Tuning an antibody Fv against the toxin RelE

The target was the addiction module toxin RelE from Bacillota, and the binder was an antibody Fv. Nothing was measured in the laboratory: all structures and effects on binding are a model's predictions.

Target sequence: MAYKVFYDSRAVDDLAKIDNSSKRIILKTISRVAENPLSRAEGGYGWPLGNKSGRDLTNLLKIKMRGLGYRVVYQLKRTEESMEIIVIGVRADEEVYRLAYERILNNK

Starting design: VH: EVHLVESGGALVKPGGSLKLSCAASGFDLELATQSWVRQTPDKRLEWVATISNDEYRKYYPDSVKGQFTISRDNAKNTLYLQMSSLKSEDTAMYYCSIRISRYSGYWGQGTSVTVSS VL: DVLMTQTPLSLPVSLGDQASISCKSSQSKPKSKIYLAPEWYLQKPGQSPKLLVYKNSNRASGVPDRFSGSGSGTDFTLKISRVEAEDLGTYYCFQWLKPPLAFGGGTKLEIK

Modelled complex:
Amino acid sequence: MAYKVFYDSRAVDDLAKIDNSSKRIILKTISRVAENPLSRAEGGYGWPLGNKSGRDLTNLLKIKMRGLGYRVVYQLKRTEESMEIIVIGVRADEEVYRLAYERILNNK
Amino acid sequence: EVHLVESGGALVKPGGSLKLSCAASGFDLELATQSWVRQTPDKRLEWVATISNDEYRKYYPDSVKGQFTISRDNAKNTLYLQMSSLKSEDTAMYYCSIRISRYSGYWGQGTSVTVSS
Amino acid sequence: DVLMTQTPLSLPVSLGDQASISCKSSQSKPKSKIYLAPEWYLQKPGQSPKLLVYKNSNRASGVPDRFSGSGSGTDFTLKISRVEAEDLGTYYCFQWLKPPLAFGGGTKLEIK
């Protein structure tokens, strides 16, 4: 059974700013990752963020979408078999990691 | 603002068929999982169907498997429940339900189905 | 199947009372390595159910702090520290960890 997908409300806002064709590709990719959102080292599709710029992001993973330049950052919750989408954007890596850290600290 | 509005509930004879609709606004249904939940006259809540956000996975309890079909039209942002071979025990208020986040979810007002001779 | 058994069926109270509602599951660990953490819903008269508590003990958006969920294993409790008139209605516990998804039978909170 695929993992349940939840969205941070601000990630829903992120999607609202994206054109429909890109949005459809992003949503399809998220659904595919939800079939196995574990880390690459665990045989899944997720790329762990780890510590970045003095921020602890060890519970977060990203989805790479080559060609579109979008990044999707999610939190994996193994004990619930769910993944929570935290950030979706076309941003520099540092800004995406900063936003993900801020969103994790300021509710889910 | 997320709103869910069910429609299509009716009085039907046993053995009949009915298709319920749930029109959504303020949220794209393809972002999240949707479910149908019914409330029987004794006020019990029963889950009857779930559809995944990508539509590839549909789940039903054994009590309605083969009888009910959940579907969604993303262009109309509308969820459906096709019911066939209706029985008196299918009499209930039918709600559609969506979870966007783990701390907020939405239910419609319900649509009433009565199966009676 | 994971069954959810709720007691009492009816809970008469006076305004300002503390109320306590019990929900017991048939399994504590429906999937390997995953413990049950139920949700709680309130259905006020004439309304659809609304989420109060998710993941056993976390209040949903806008839910007052007089509501608290607790418990572990198979035994879970929703407490209301000071019942107010807007708290009246029927409470349901719910699990969606393992299909078939299951609600408790409901507890009607009502005035004595």

Numbering is sequential along each chain. Binder residues are marked VH or VL, and unmarked residues belong to the target.

The starting design sat across the target strand that runs from K4 to Y7. VH I100 paired its backbone with Y7, while VL W96 lay against K4 and F6. On one side, VH L31 reached a hydrophobic patch formed by Y7, L15 and L27, and VH D28 and VH R57 made salt bridges to the helical residues K23 and E35. On the other, VH R102, VL K31 and VL K55 met an acidic stretch comprising E80, E81 and E84. This design was the first template, meaning the best design so far, from which each candidate was made and against which it was judged.

1. The first candidate carried VH L31N/I100P. The leucine had touched Y7, L15 and L27 and hydrogen-bonded to Y7 through its backbone, and the isoleucine had paired with the Y7 backbone. Predicted affinity decreased, and the candidate could not be placed reliably on the target. Asparagine is a polar substitute for a hydrophobic contact, and proline constrains the backbone and removes its amide hydrogen, so either could have been responsible.

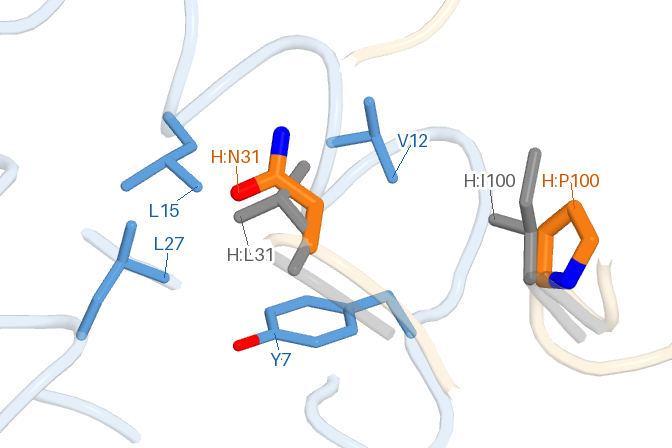
VH L31N/I100P near Y7, V12, L15 and L27, with old side chains in gray, new ones in orange and target residues in blue. The close-ups each come from a single predicted structure, whose polar contacts are dashed; the text follows the consensus of the predictions, so the two can differ.

2. VH I100F, made alone, put an aromatic ring on the CDR-H3 residue that bonded backbone to backbone with Y7. The candidate ranked worse and had no dependable binding pose. Phenylalanine can form the same backbone bond in principle, so its bulk or shape probably made the pairing harder to achieve.

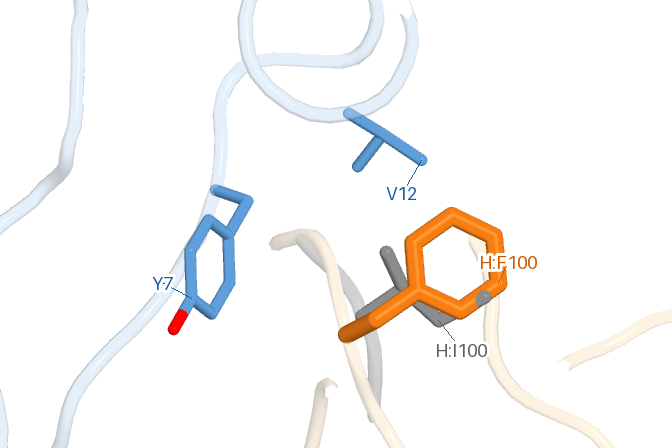
VH I100F beside target Y7 and V12.

3. VH L31N/R102S was combined with VL K55Q/P99F. VH L31 had occupied the hydrophobic patch, and VH R102 had touched F6 and K77, hydrogen-bonded to S82 and formed salt bridges with E80 and E84. VL K55 had also paired with E80, and VL P99 had rested on M1. Computed binding went down, and no clear pose emerged. Removing two positive charges from beside the acidic stretch is a plausible cause, though the other mutations may have contributed.

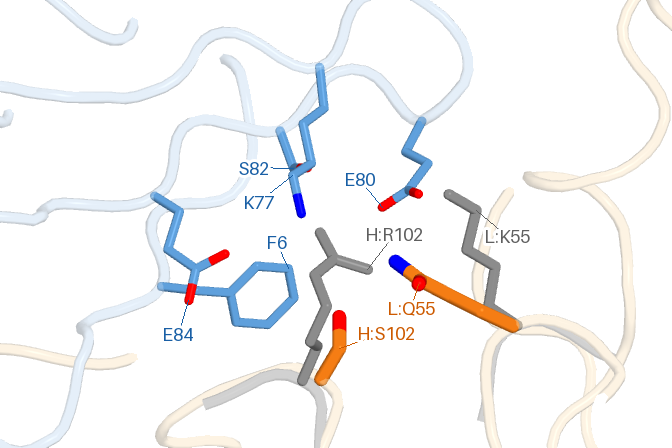
VH R102S and VL K55Q with target F6, K77, E80, S82 and E84.

4. Next came VH L31I/D54G/S101Y with VL K98N. VH L31 had contacted Y7, L15 and L27, VH D54 had leaned on S31, VH S101 had only grazed F6 and Y7, and VL K98 had no consistent partner. This candidate ranked better and became the template.

In a shifted pose, VH I31 met Y7, V12 and L27, VH Y101 covered D8, S9 and V12, and VL N98 hydrogen-bonded to K4, while VH G54 scarcely reached S31. VH I100 gained packing against Y7, and VL L97 against F6 and E80, whereas VH Y59 left M1 and both VL K31 and VL I34 left E81. Fuller coverage around the strand probably outweighed those losses, but no single mutation can be credited.

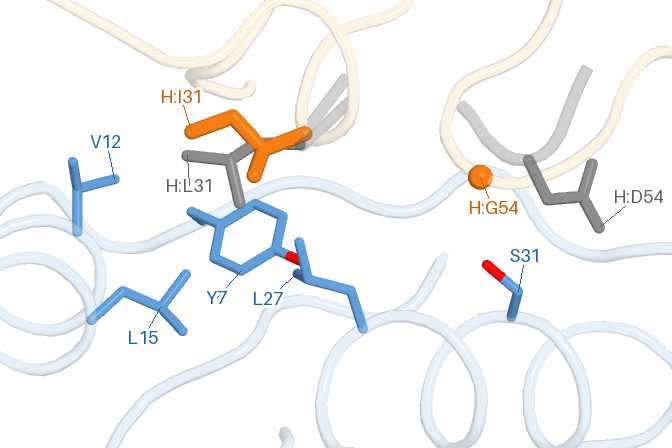
VH L31I/D54G among target Y7, V12, L15, L27 and S31.

5. VH N53D and VL N98V replaced two asparagines, the first hydrogen-bonded to the backbone of V5 and the second to K4. Predicted affinity decreased sharply, leaving the pose uncertain. An aspartate side chain normally cannot donate a hydrogen bond, and a valine side chain cannot form one at all, so one or both links to the strand may have broken.

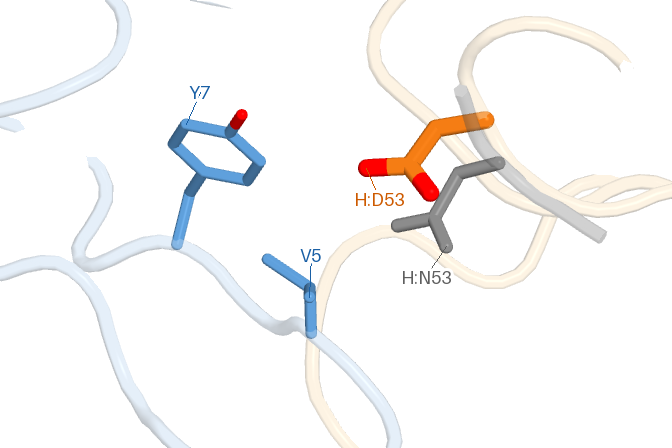
VH N53D next to target V5 and Y7.

6. VH I31Q changed only the CDR-H1 residue nestled against Y7, V12 and L27. The result was expected to be a much weaker binder, and the model found no convincing placement for it. Burying a polar amide among these hydrophobic side chains is likely to be costly, which would also fit the two earlier candidates with asparagine here.

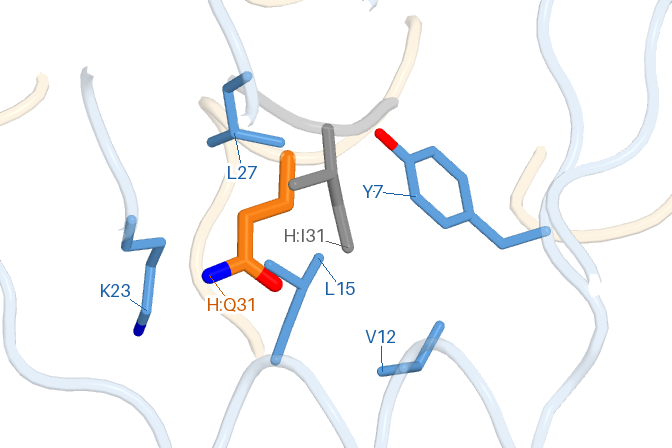
VH I31Q with target Y7, V12, L15, K23 and L27.

7. VH Q34K/G105R altered a position in CDR-H1 and another in CDR-H3, neither in regular contact with the target. Computed binding went up, and both mutations were carried forward. The new side chains made no lasting contact either, although VH Y56 now lay against S31. The contacts do not explain the gain well; an effect on loop shape or long-range electrostatics is possible.

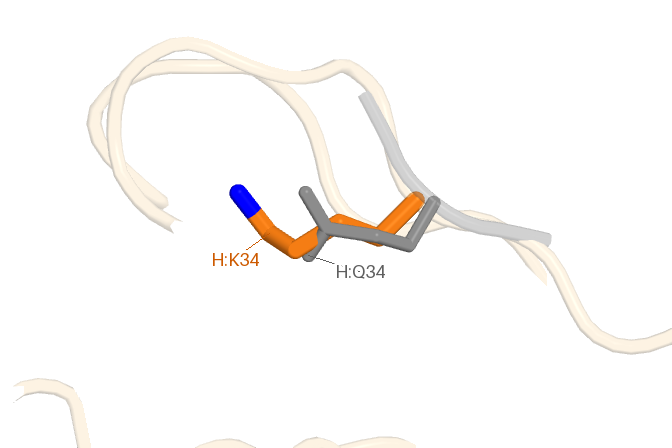
VH Q34K, with no target residue near enough to draw.

8. In VH I31W/Y101L, tryptophan replaced the isoleucine touching L27, and leucine replaced the tyrosine lying on S9 and V12. The candidate ranked far worse, with no trustworthy pose. Both replacements are hydrophobic, which suggests that shape mattered too: tryptophan may have been too large for the patch, or leucine a poor substitute for a flat ring.

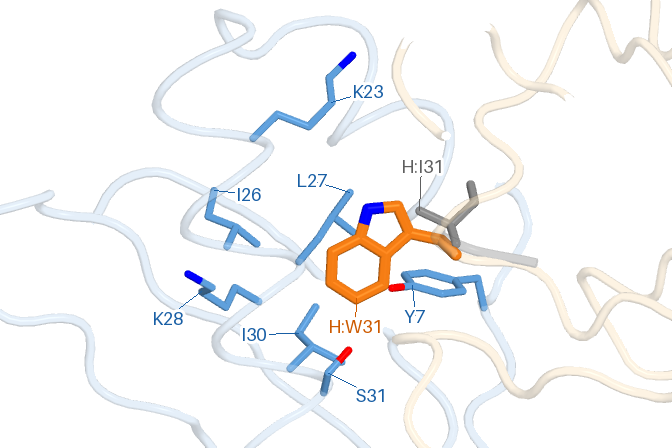
VH I31W amid target Y7, K23, I26, L27, K28, I30 and S31.

9. VH E30D/Y56H shortened the glutamate that rested on L27 and put a smaller ring in place of the tyrosine on S31. Predicted affinity was essentially unchanged, so the template was kept. VH D30 only brushed L27, VH H56 had no stable contact, and the salt bridge from VH D28 to K23 disappeared. These interactions therefore seem to have contributed little.

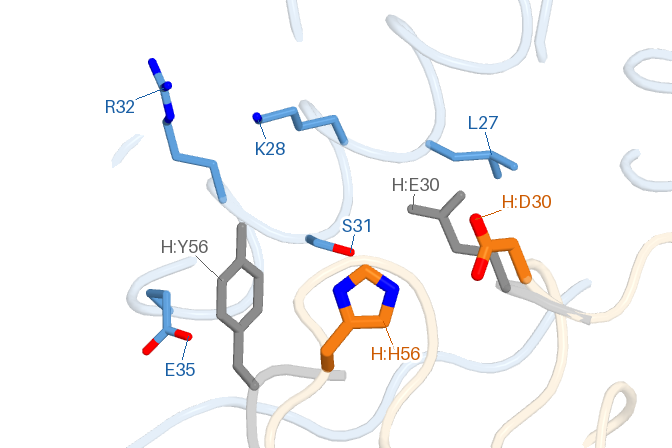
VH E30D/Y56H near target L27, K28, S31, R32 and E35.

10. VH Y101R/R102D changed neighbors in CDR-H3. The tyrosine had covered S9 and V12, while the arginine had lain against F6 and the similarly charged K77 and formed a salt bridge with E80. Computed binding went down steeply. The Fv adopted a different pose, with VH R101 on F6 and VH D102 paired with K77 but close to E80 and E84. Relieving one repulsion probably created worse ones, and losing the tyrosine may have added to the cost.

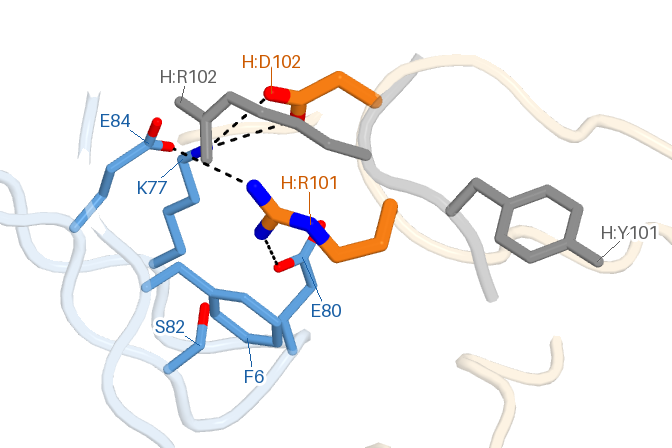
VH Y101R/R102D with target F6, K77, E80, S82 and E84.

11. VH Y56G removed the CDR-H2 side chain that touched S31. Predicted affinity increased, making this the new template. The glycine had no persistent contact, so no new interaction accounts for the gain. Histidine had also lost the S31 contact without any net benefit in candidate 9, which hints that glycine's small size or backbone freedom was what helped.

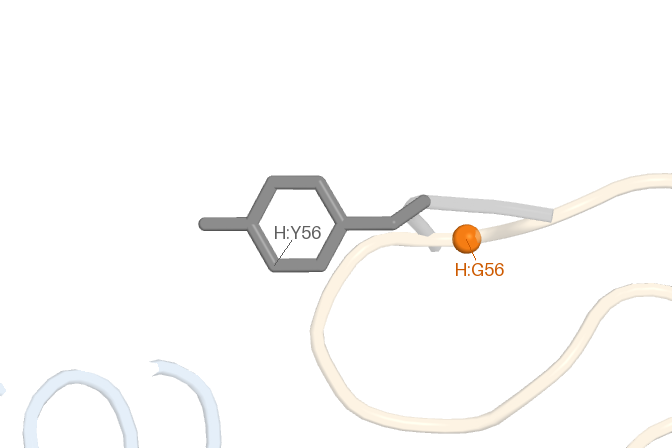
VH Y56G, with no target residue within drawing distance.

12. VL P30G exchanged a CDR-L1 proline that had no sustained contact with the target. This candidate ranked far worse. The glycine found no partner either, but contacts changed elsewhere: VL N98 lost its hydrogen bond to K4, VL L97 gained a backbone bond to K4, and VL Y35 met E80. The proline may have held its loop in a shape that supported the neighboring CDR-L3.

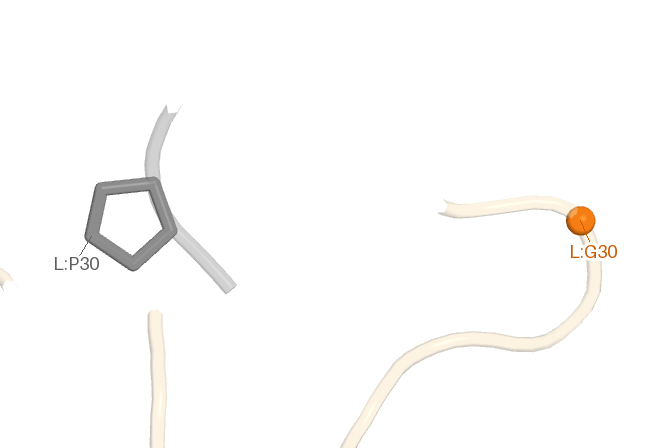
VL P30G, with no target residue close enough to show.

13. VH E55D was paired with VL N98F. The glutamate had made a backbone hydrogen bond to S31, and the asparagine had bonded to K4. A much weaker binder was expected from this pair, and its pose could not be established. Phenylalanine's side chain cannot keep the bond to K4, a likely cause, although the effect of the shorter acid cannot be separated from it.

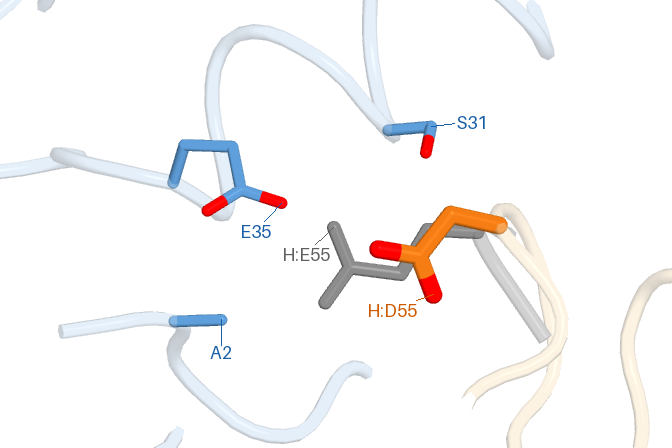
VH E55D beside target A2, S31 and E35.

14. This candidate joined VH G54Q/R57Y/I100M to VL N98D. In the template, VH G54 skimmed S31, VH R57 lightly touched A2 and E35, VH I100 paired with the Y7 backbone, and VL N98 bonded to K4. Computed binding went down.

VH Q54 gained a hydrogen bond to Y7 and contact with L27, while VH Y57 had no regular partner. VH M100 preserved the backbone pairing, and VL D98 lay against K4 with a backbone hydrogen bond. These contacts reveal no clear cause, and they show that an added hydrogen bond does not guarantee a better prediction.

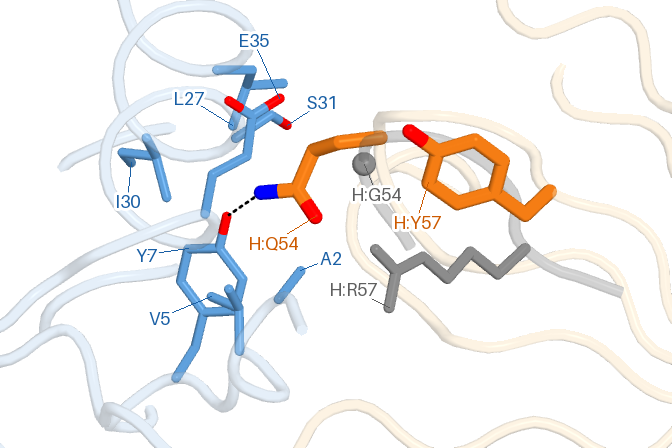
VH G54Q/R57Y with target A2, V5, Y7, L27, I30, S31 and E35.

15. VH I100D placed an acid at the position whose backbone paired with Y7. Predicted affinity decreased greatly, and no reliable complex was obtained. A charge is probably hard to accommodate so near Y7 and V12. Together with the proline, phenylalanine and methionine candidates, this suggests a preference for both the hydrophobicity and the branched shape of isoleucine.

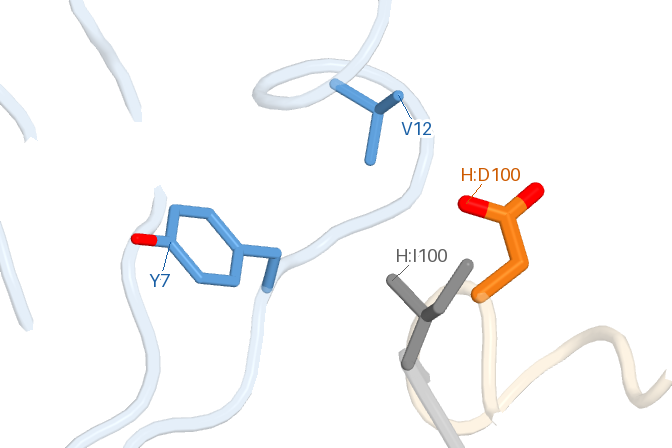
VH I100D alongside target Y7 and V12.

16. VH E55G/R99K replaced the glutamate with the backbone bond to S31 and the arginine that lay against F6. The candidate was expected to be a stronger binder and took over as the template. VH G55 gave up the S31 contact, and VH K99 stayed on F6. Nearby, VH I100 regained packing against Y7, and VH Y101 against D8. A freer CDR-H2 or the slimmer lysine may have let CDR-H3 settle more closely.

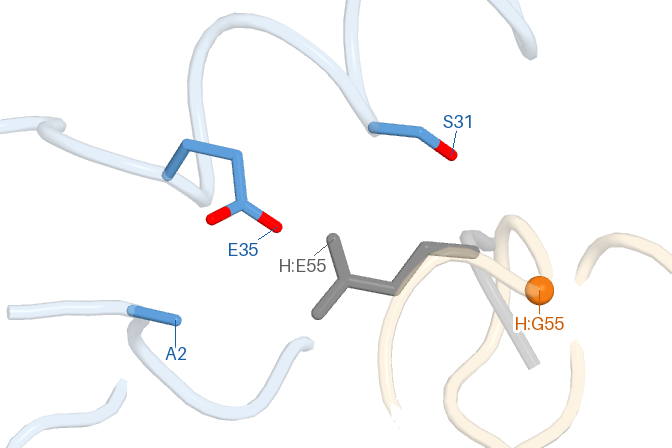
VH E55G near target A2, S31 and E35.

17. VH E30A/Y101R was made together with VL L97F/N98M. VH E30 had touched L27, VH Y101 had covered D8, S9 and V12, VL L97 had sat among K4, F6 and E80, and VL N98 had bonded to K4. The candidate ranked far worse and lacked a well-defined pose. Losing the tyrosine and the asparagine would fit earlier setbacks, but any of the four mutations could have contributed.

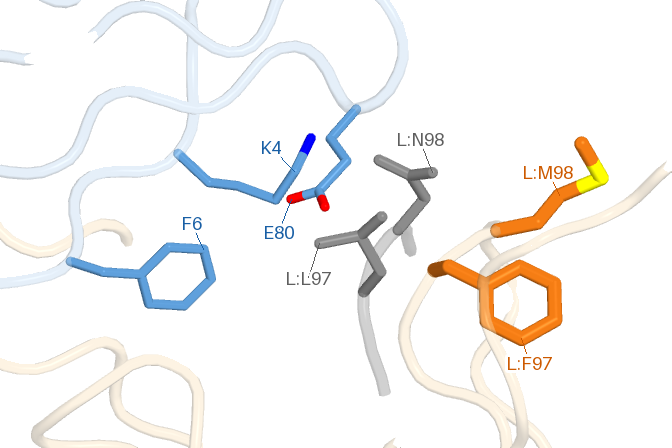
VL L97F/N98M with target K4, F6 and E80.

The best design overall was candidate 16, which ranked far better than the start and had a confidently predicted interface. It carried VH L31I/Q34K/D54G/E55G/Y56G/R99K/S101Y/G105R and VL K98N.

Final design: VH: EVHLVESGGALVKPGGSLKLSCAASGFDLEIATKSWVRQTPDKRLEWVATISNGGGRKYYPDSVKGQFTISRDNAKNTLYLQMSSLKSEDTAMYYCSIKIYRYSRYWGQGTSVTVSS VL: DVLMTQTPLSLPVSLGDQASISCKSSQSKPKSKIYLAPEWYLQKPGQSPKLLVYKNSNRASGVPDRFSGSGSGTDFTLKISRVEAEDLGTYYCFQWLNPPLAFGGGTKLEIK

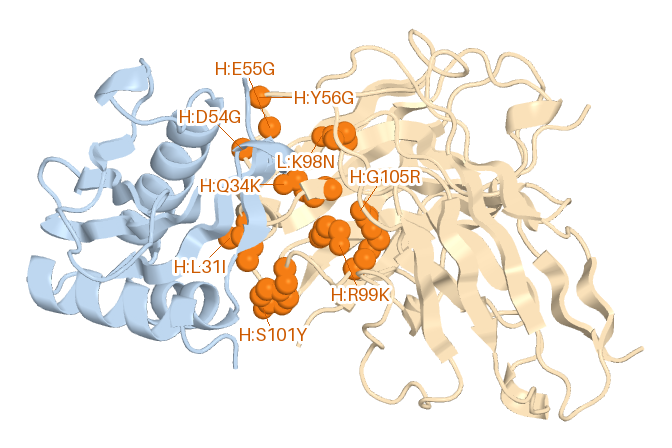
The whole final complex, with the target in pale blue, the binder in pale orange and side chains that differ from the start as orange spheres.

For this target, the predictions favored a binder that held the K4 to Y7 strand with hydrogen bonds and surrounded it with close packing. VH I100 bonded to the Y7 backbone, VH N53 to the V5 backbone and VL N98 to K4, while VH K99, VH R102, VL W96 and VL L97 gathered around F6. The clearest preferences, supported by single mutations, were for a medium-sized aliphatic residue at VH 31, facing Y7, V12 and L27, and for isoleucine at VH 100. Combined mutations pointed less directly to keeping both asparagines, a tyrosine at VH 101 over D8, S9 and V12, and an arginine at VH 102 reaching E80, S82 and E84.

Around this core, the predictions favored glycines at VH 54 to 56, even at the cost of contacts with S31, along with the basic pair VH K34 and VH R105. They argued against polar or oversized residues at VH 31 and VH 100, an acid at VH 102 facing the target's glutamates, hydrophobic replacements for VL N98, and glycine in place of VL P30.